Mutating a minibinder against bacterial D-aminoacyl-tRNA deacylase

The target was bacterial D-aminoacyl-tRNA deacylase, with the sequence: MRLIVQKVSKSSVKIDGEVVGKINKGYMVLVGITDGDDEILVGKMVDKLVNLRIFEDENDKLNLSLLDVQGSILSISQFTLYANCKKGRRPSFVDAAKPDVSKPLYDLFNKKLEEKGVKVERGVFGAMMEVSLINDGPVTIILDSKEIF

The starting minibinder was: GMIVDITDADGNEYEADVEIEESDSDSDSDDDFDDYTMIEVSKDKNGKISAKVRGPKVSKSLIAIAVAISVIILMTGKFKPNFYYSYRRN

All structures here are predictions, and every effect on binding is a computed judgment of the modelled interface, not a measurement.

The first mutant carried F79L, and predicted affinity increased. In a binder loop, F79 had packed against the target's L30, Q78 and V131. Leucine kept only the packing on L30, while preserving the backbone hydrogen bond to V131. Since less contact gave a better result, the smaller hydrophobic side chain may simply have fitted more comfortably. This mutant became the parent sequence.

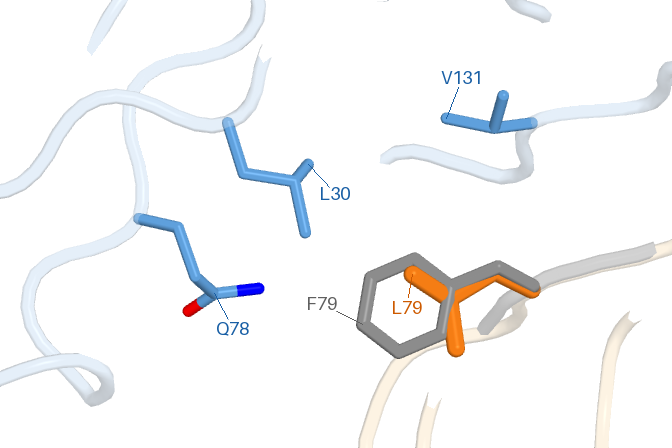
F79L beside target L30, Q78 and V131, with the old side chain in gray, the new one in orange and target residues in blue. Each close-up shows one of several predicted models, with close polar atoms joined by dashes; the discussion ignores those that don't recur across predictions.

With Y36R+K57R+L62F+L79F, the modelled interface deteriorated sharply. Binder Y36 had lain against the target's hydrophobic L52, I141 and L143. Arginine reached I54 and hydrogen-bonded to the backbone of R53, but gave up L52 and L143. On the binder's first helix, F62 added target I4 and L143 to the leucine's contacts, while position 57 stayed peripheral. Restoring F79 undid the earlier gain, and a charge on a hydrophobic patch or crowding at 62 may have added to the cost.

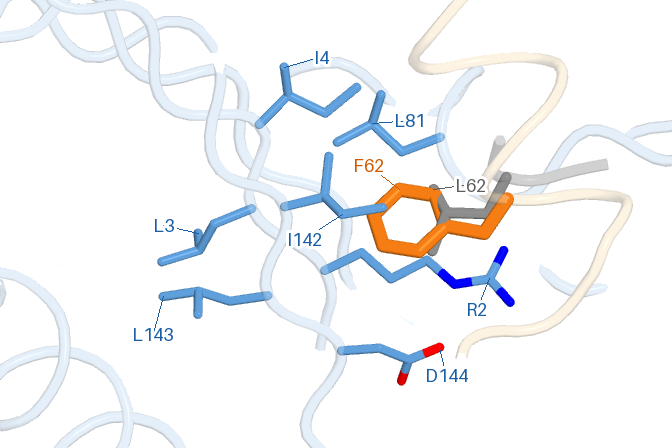
L62F among target R2, I4, I142, L143 and D144.

I73Y was disfavored by the calculation. The isoleucine, on the binder's first helix, had rested on target L133, and tyrosine extended to M28 and V131 as well. The wider contact did not help, which suggests that this site accommodates a large ring with a polar tip poorly.

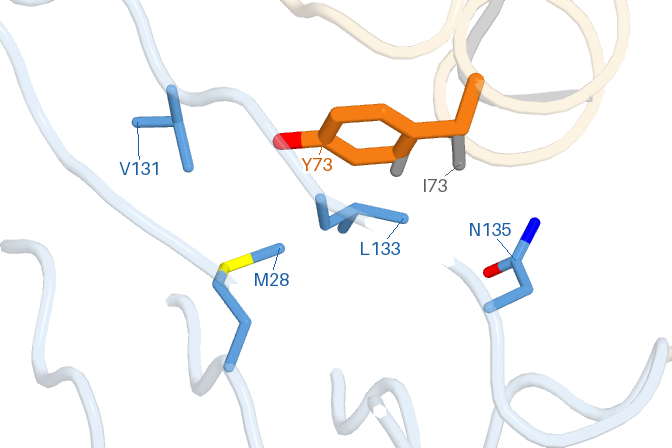
I73Y near target M28, V131, L133 and N135.

I65L left predicted affinity essentially unchanged. On the same helix, isoleucine had touched target T80 and L81, whereas leucine touched only L81. The exact branching of this hydrophobic side chain apparently mattered little, and the parent sequence kept I65.

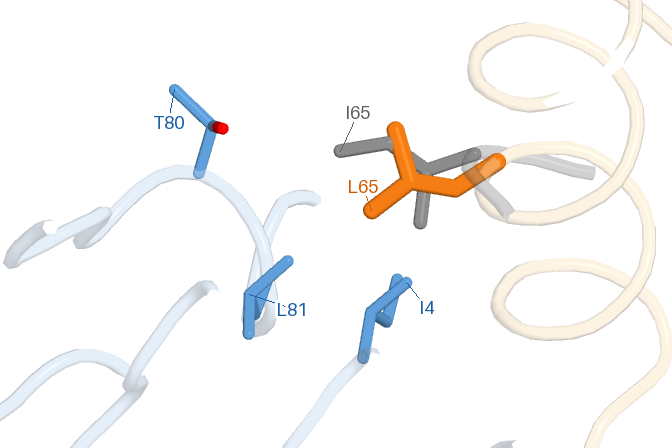
I65L beside target I4, T80 and L81.

For E40F+V58N+P81W+Y87E, predicted affinity fell. Position 40, on the binder strand that pairs with the target, shifted its packing from target P138 to V139, and loop position 58 remained marginal. W81 left target M128 for Q78 and M129. E87 lost the packing that tyrosine had made on the target's C85 and K86 and only grazed K87. Either of those last changes could have hurt, but neither was tested alone.

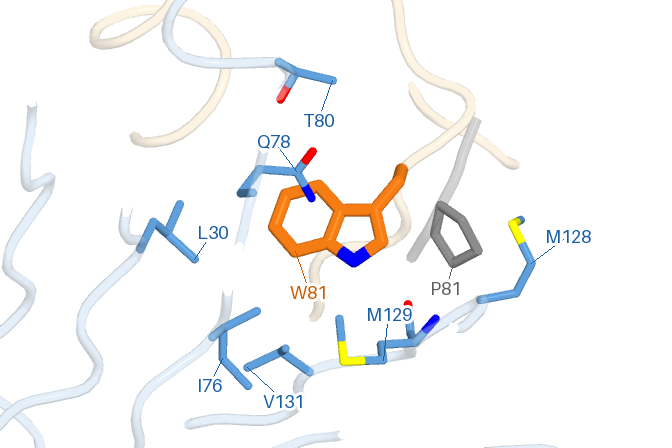
P81W with target Q78, M128, M129 and neighboring residues.

V41R+A66L+L79M+Y85F was strongly disfavored by the calculation. Binder R41 kept the backbone pairing with target P138 and added hydrogen bonds to that residue and to Q6. L66 reached target I4 as well as I142, and F85 touched A83 as well as C85. Against these gains, M79 no longer packed on target L30, and neighboring binder residues lost their packing on T80, S132 and I142. The longer side chains may have kept the binder from seating closely.

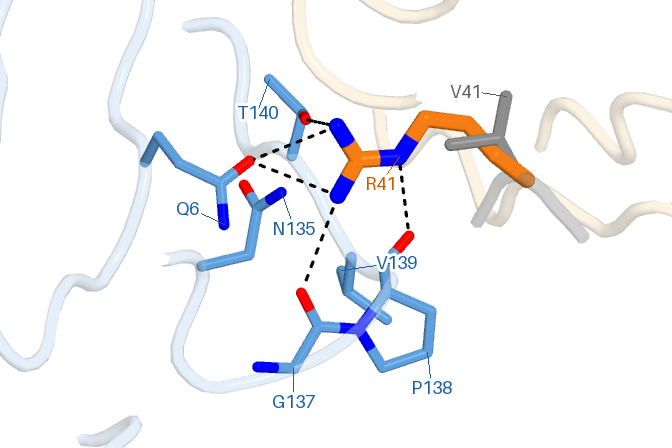
V41R near target Q6, P138, V139 and T140.

Predicted affinity dropped steeply with T37F+V58W+I69L+G77W. Binder F37 retained its backbone pairing and packing with target I142 and reached E147, but W58 found no stable partner. The helix residue at 69 moved from target L30 to I4. W77 kept the glycine's backbone hydrogen bond to target L133 without gaining any packing. Bulky rings with little to rest against, or the lost L30 contact, could account for the decline.

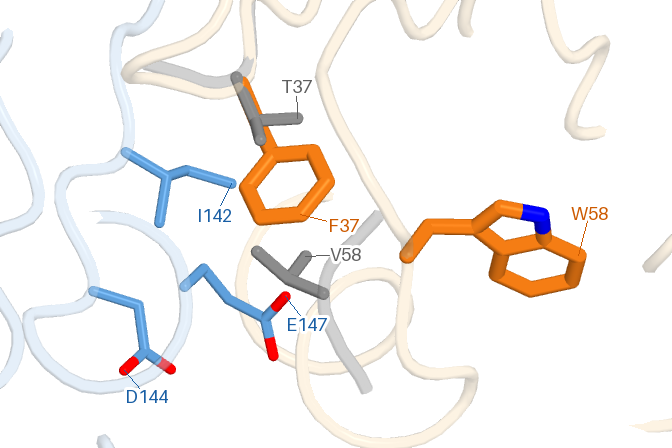
T37F and V58W near target I142, D144 and E147.

T37V made no appreciable difference to the modelled interface. Valine has nearly the shape of threonine, and it made the same backbone hydrogen bond and packing contact with target I142, while binder I39 picked up T140. The hydroxyl therefore seemed dispensable. The parent sequence stayed as it was.

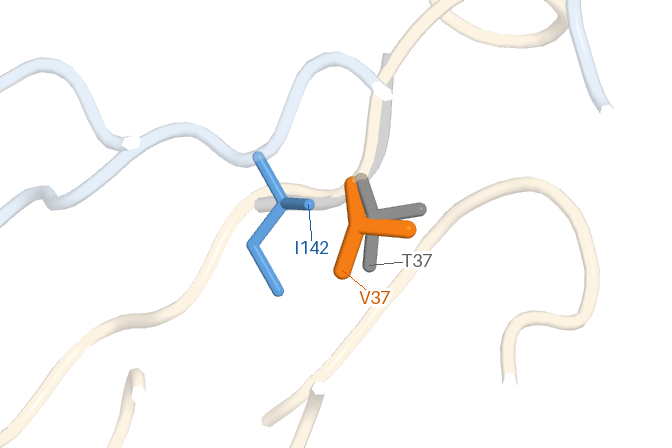
T37V against target I142.

The calculation was similarly indifferent to N82S. Both asparagine and serine merely brushed target M128 from this binder loop, so there was little to gain or lose, and the mutation was not kept.

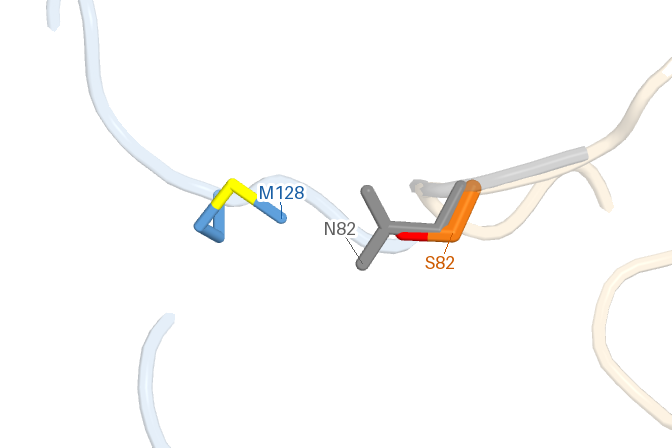
N82S near target M128.

M38I+I39F+I69Y+S70Y caused a large decrease in predicted affinity. On the binder strand, I38 still packed on target V139 and I141, and F39 kept its backbone pairing while packing on T140 as well as I142. On the helix, Y69 spread across target I4, L30, Q78 and L81 and hydrogen-bonded to T80. Y70 touched target Q6 but gave up the serine's hydrogen bond to T140. That lost bond, or too much aromatic bulk where helix and strand meet the target, may have outweighed the new contacts.

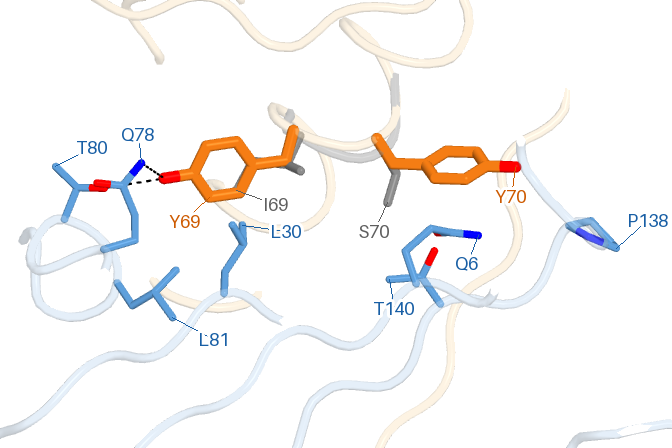
I69Y and S70Y among target Q6, L30, Q78, T80, L81 and T140.

With T37V+V41P+I73T+Y85F, the modelled interface improved. Binder V37 engaged target I142 as before. P41, which has no amide hydrogen to donate, traded the backbone hydrogen bond with target P138 for packing against it. The smaller T73 stayed on target L133, and its backbone gained a hydrogen bond to N135. F85, a tyrosine stripped of its hydroxyl, added target A83 to C85. Elsewhere, binder D35, Y36 and I39 gained packing on I148, I54 and T140 respectively, while E40 left P138.

No single mutation could be credited: T37V had been neutral alone, and Y85F had also appeared in a strongly disfavored mutant. Together, these compact side chains may have let the binder settle better. All four passed into the new parent sequence.

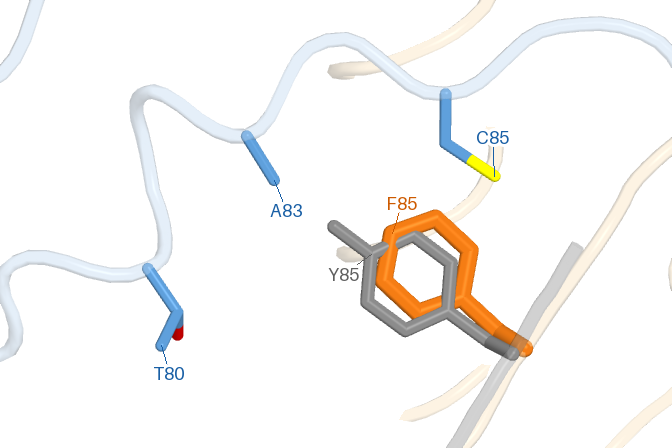
Y85F beside target T80, A83 and C85.

S61E neither raised nor lowered predicted affinity appreciably. On the binder's first helix, serine had hydrogen-bonded to the backbone of target C85, whereas glutamate packed along N84 and C85. One modest interaction seems to have replaced another, and S61 was retained.

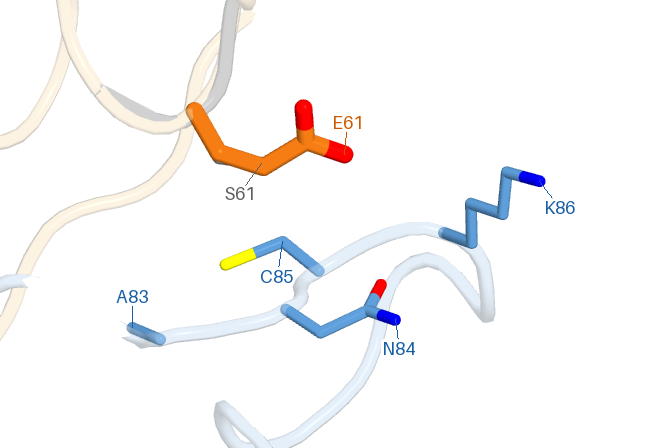
S61E next to target A83, N84, C85 and K86.

The modelled interface was about as good with P81F as without it. Proline had touched target M128 and M129. Phenylalanine left M128, kept M129 and reached L30, I76, Q78 and V131. Meanwhile binder L79 lost its packing on L30, and K78 its packing on S132. The ring may have taken over its neighbor's role for no net benefit, and it was not adopted.

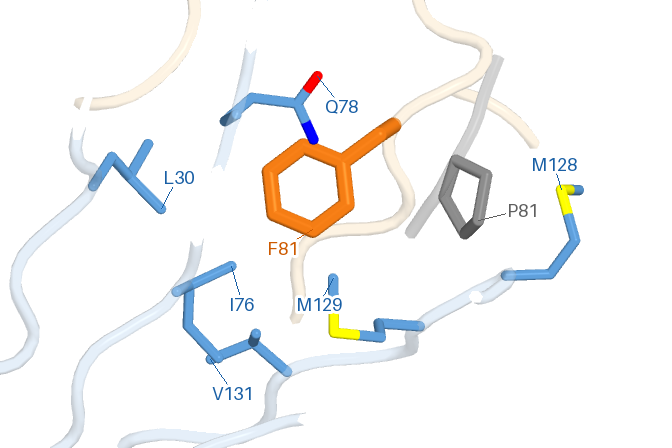
P81F among target L30, I76, Q78, M128, M129 and V131.

V37A+L62A+K78E+L79K sent predicted affinity sharply down. Binder A37 kept its backbone pairing with target I142 but no longer packed on it, and A62 was too short to do more than graze R2, I142 and D144. E78 hydrogen-bonded to target S132. K79 lost both the L30 contact and the backbone bond to V131, lying instead among hydrophobic M28, V131 and L133. Uncovering I142 and placing a charge in nonpolar surroundings were both plausible costs.

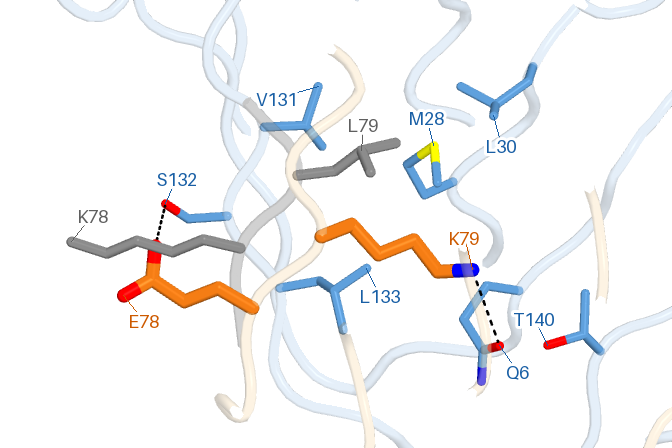
L79K and K78E with target M28, L30, V131, S132 and L133.

Predicted affinity held steady with K80R. In the binder loop, lysine had packed on target E130, and arginine added a salt bridge to it, while binder P81 lost touch with M129. An ion pair at the surface often gains little because it competes with water, which may explain the result. The parent sequence kept K80.

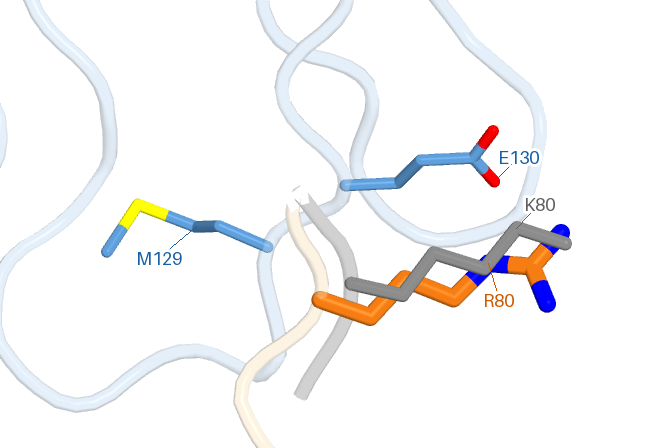
K80R beside target M129 and E130.

Y36F+K57P+S61E+Y87W was neither favored nor disfavored by the calculation. Binder F36 retained target L52, I54 and I141 and added L143, consistent with the ring mattering more than its hydroxyl. P57 remained barely in reach of target E147. E61 lost the serine's hydrogen bond to target C85, and W87 only skimmed that residue. Either these changes were individually minor or they cancelled, and none was carried forward.

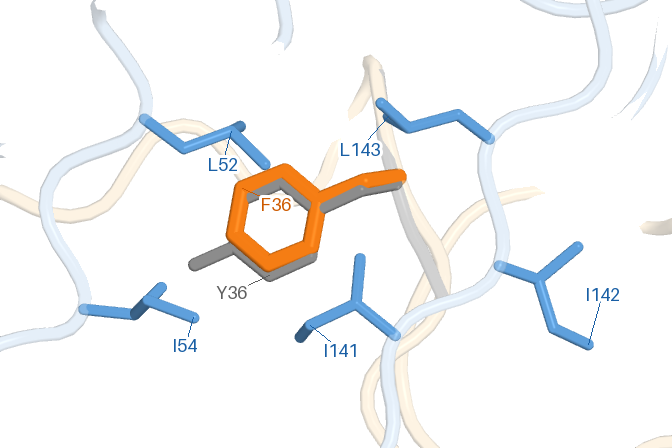
Y36F against target L52, I54, I141 and L143.

The best design overall was T37V+V41P+I73T+F79L+Y85F. Its interface was confidently modelled, and its predicted affinity exceeded that of the starting design.

Its sequence was: GMIVDITDADGNEYEADVEIEESDSDSDSDDDFDDYVMIEPSKDKNGKISAKVRGPKVSKSLIAIAVAISVITLMTGKLKPNFYFSYRRN

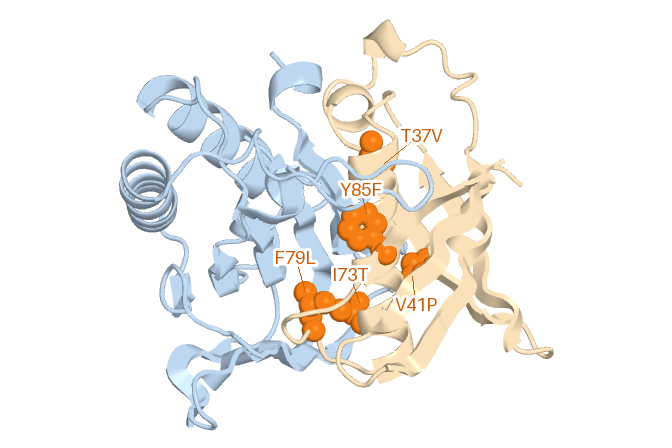
The final complex, with the target in pale blue, the binder in pale orange and the side chains that differ from the start as orange spheres.

Taken together, the predictions favored a binder that paired its backbone with the target in two places: binder 37 and 39 with target I142 and T140, and binder 77 and 79 with L133 and V131. Around these, they favored hydrophobic side chains of moderate size. The clearest case was leucine over phenylalanine at 79, against target L30. Valine or threonine served at 37, and tyrosine or phenylalanine at 36, over target L52, I54 and I141. The best design also used M38 on target V139 and I141, P41 on P138, F85 on A83 and C85, and a salt bridge from D35 to K48.

Along the binder helix, the favored surface had L62 and A66 over target I142, isoleucine or leucine at 65 against L81, I69 on L30, S70 hydrogen-bonded to T140, and a compact residue at 73 on L133. Positions 61, 80, 81 and 82 tolerated the single mutations tried, with no predicted gain.

The calculation disfavored tyrosine at 73. It also disfavored combinations that added bulk at 62, 66, 69, 70 or 77, put a positive charge at 36, 41 or 79, or cut 37 and 62 back to alanine, although the individual costs were not separated. Extra contacts alone were a poor guide, and the predicted gains came with smaller or similarly sized side chains.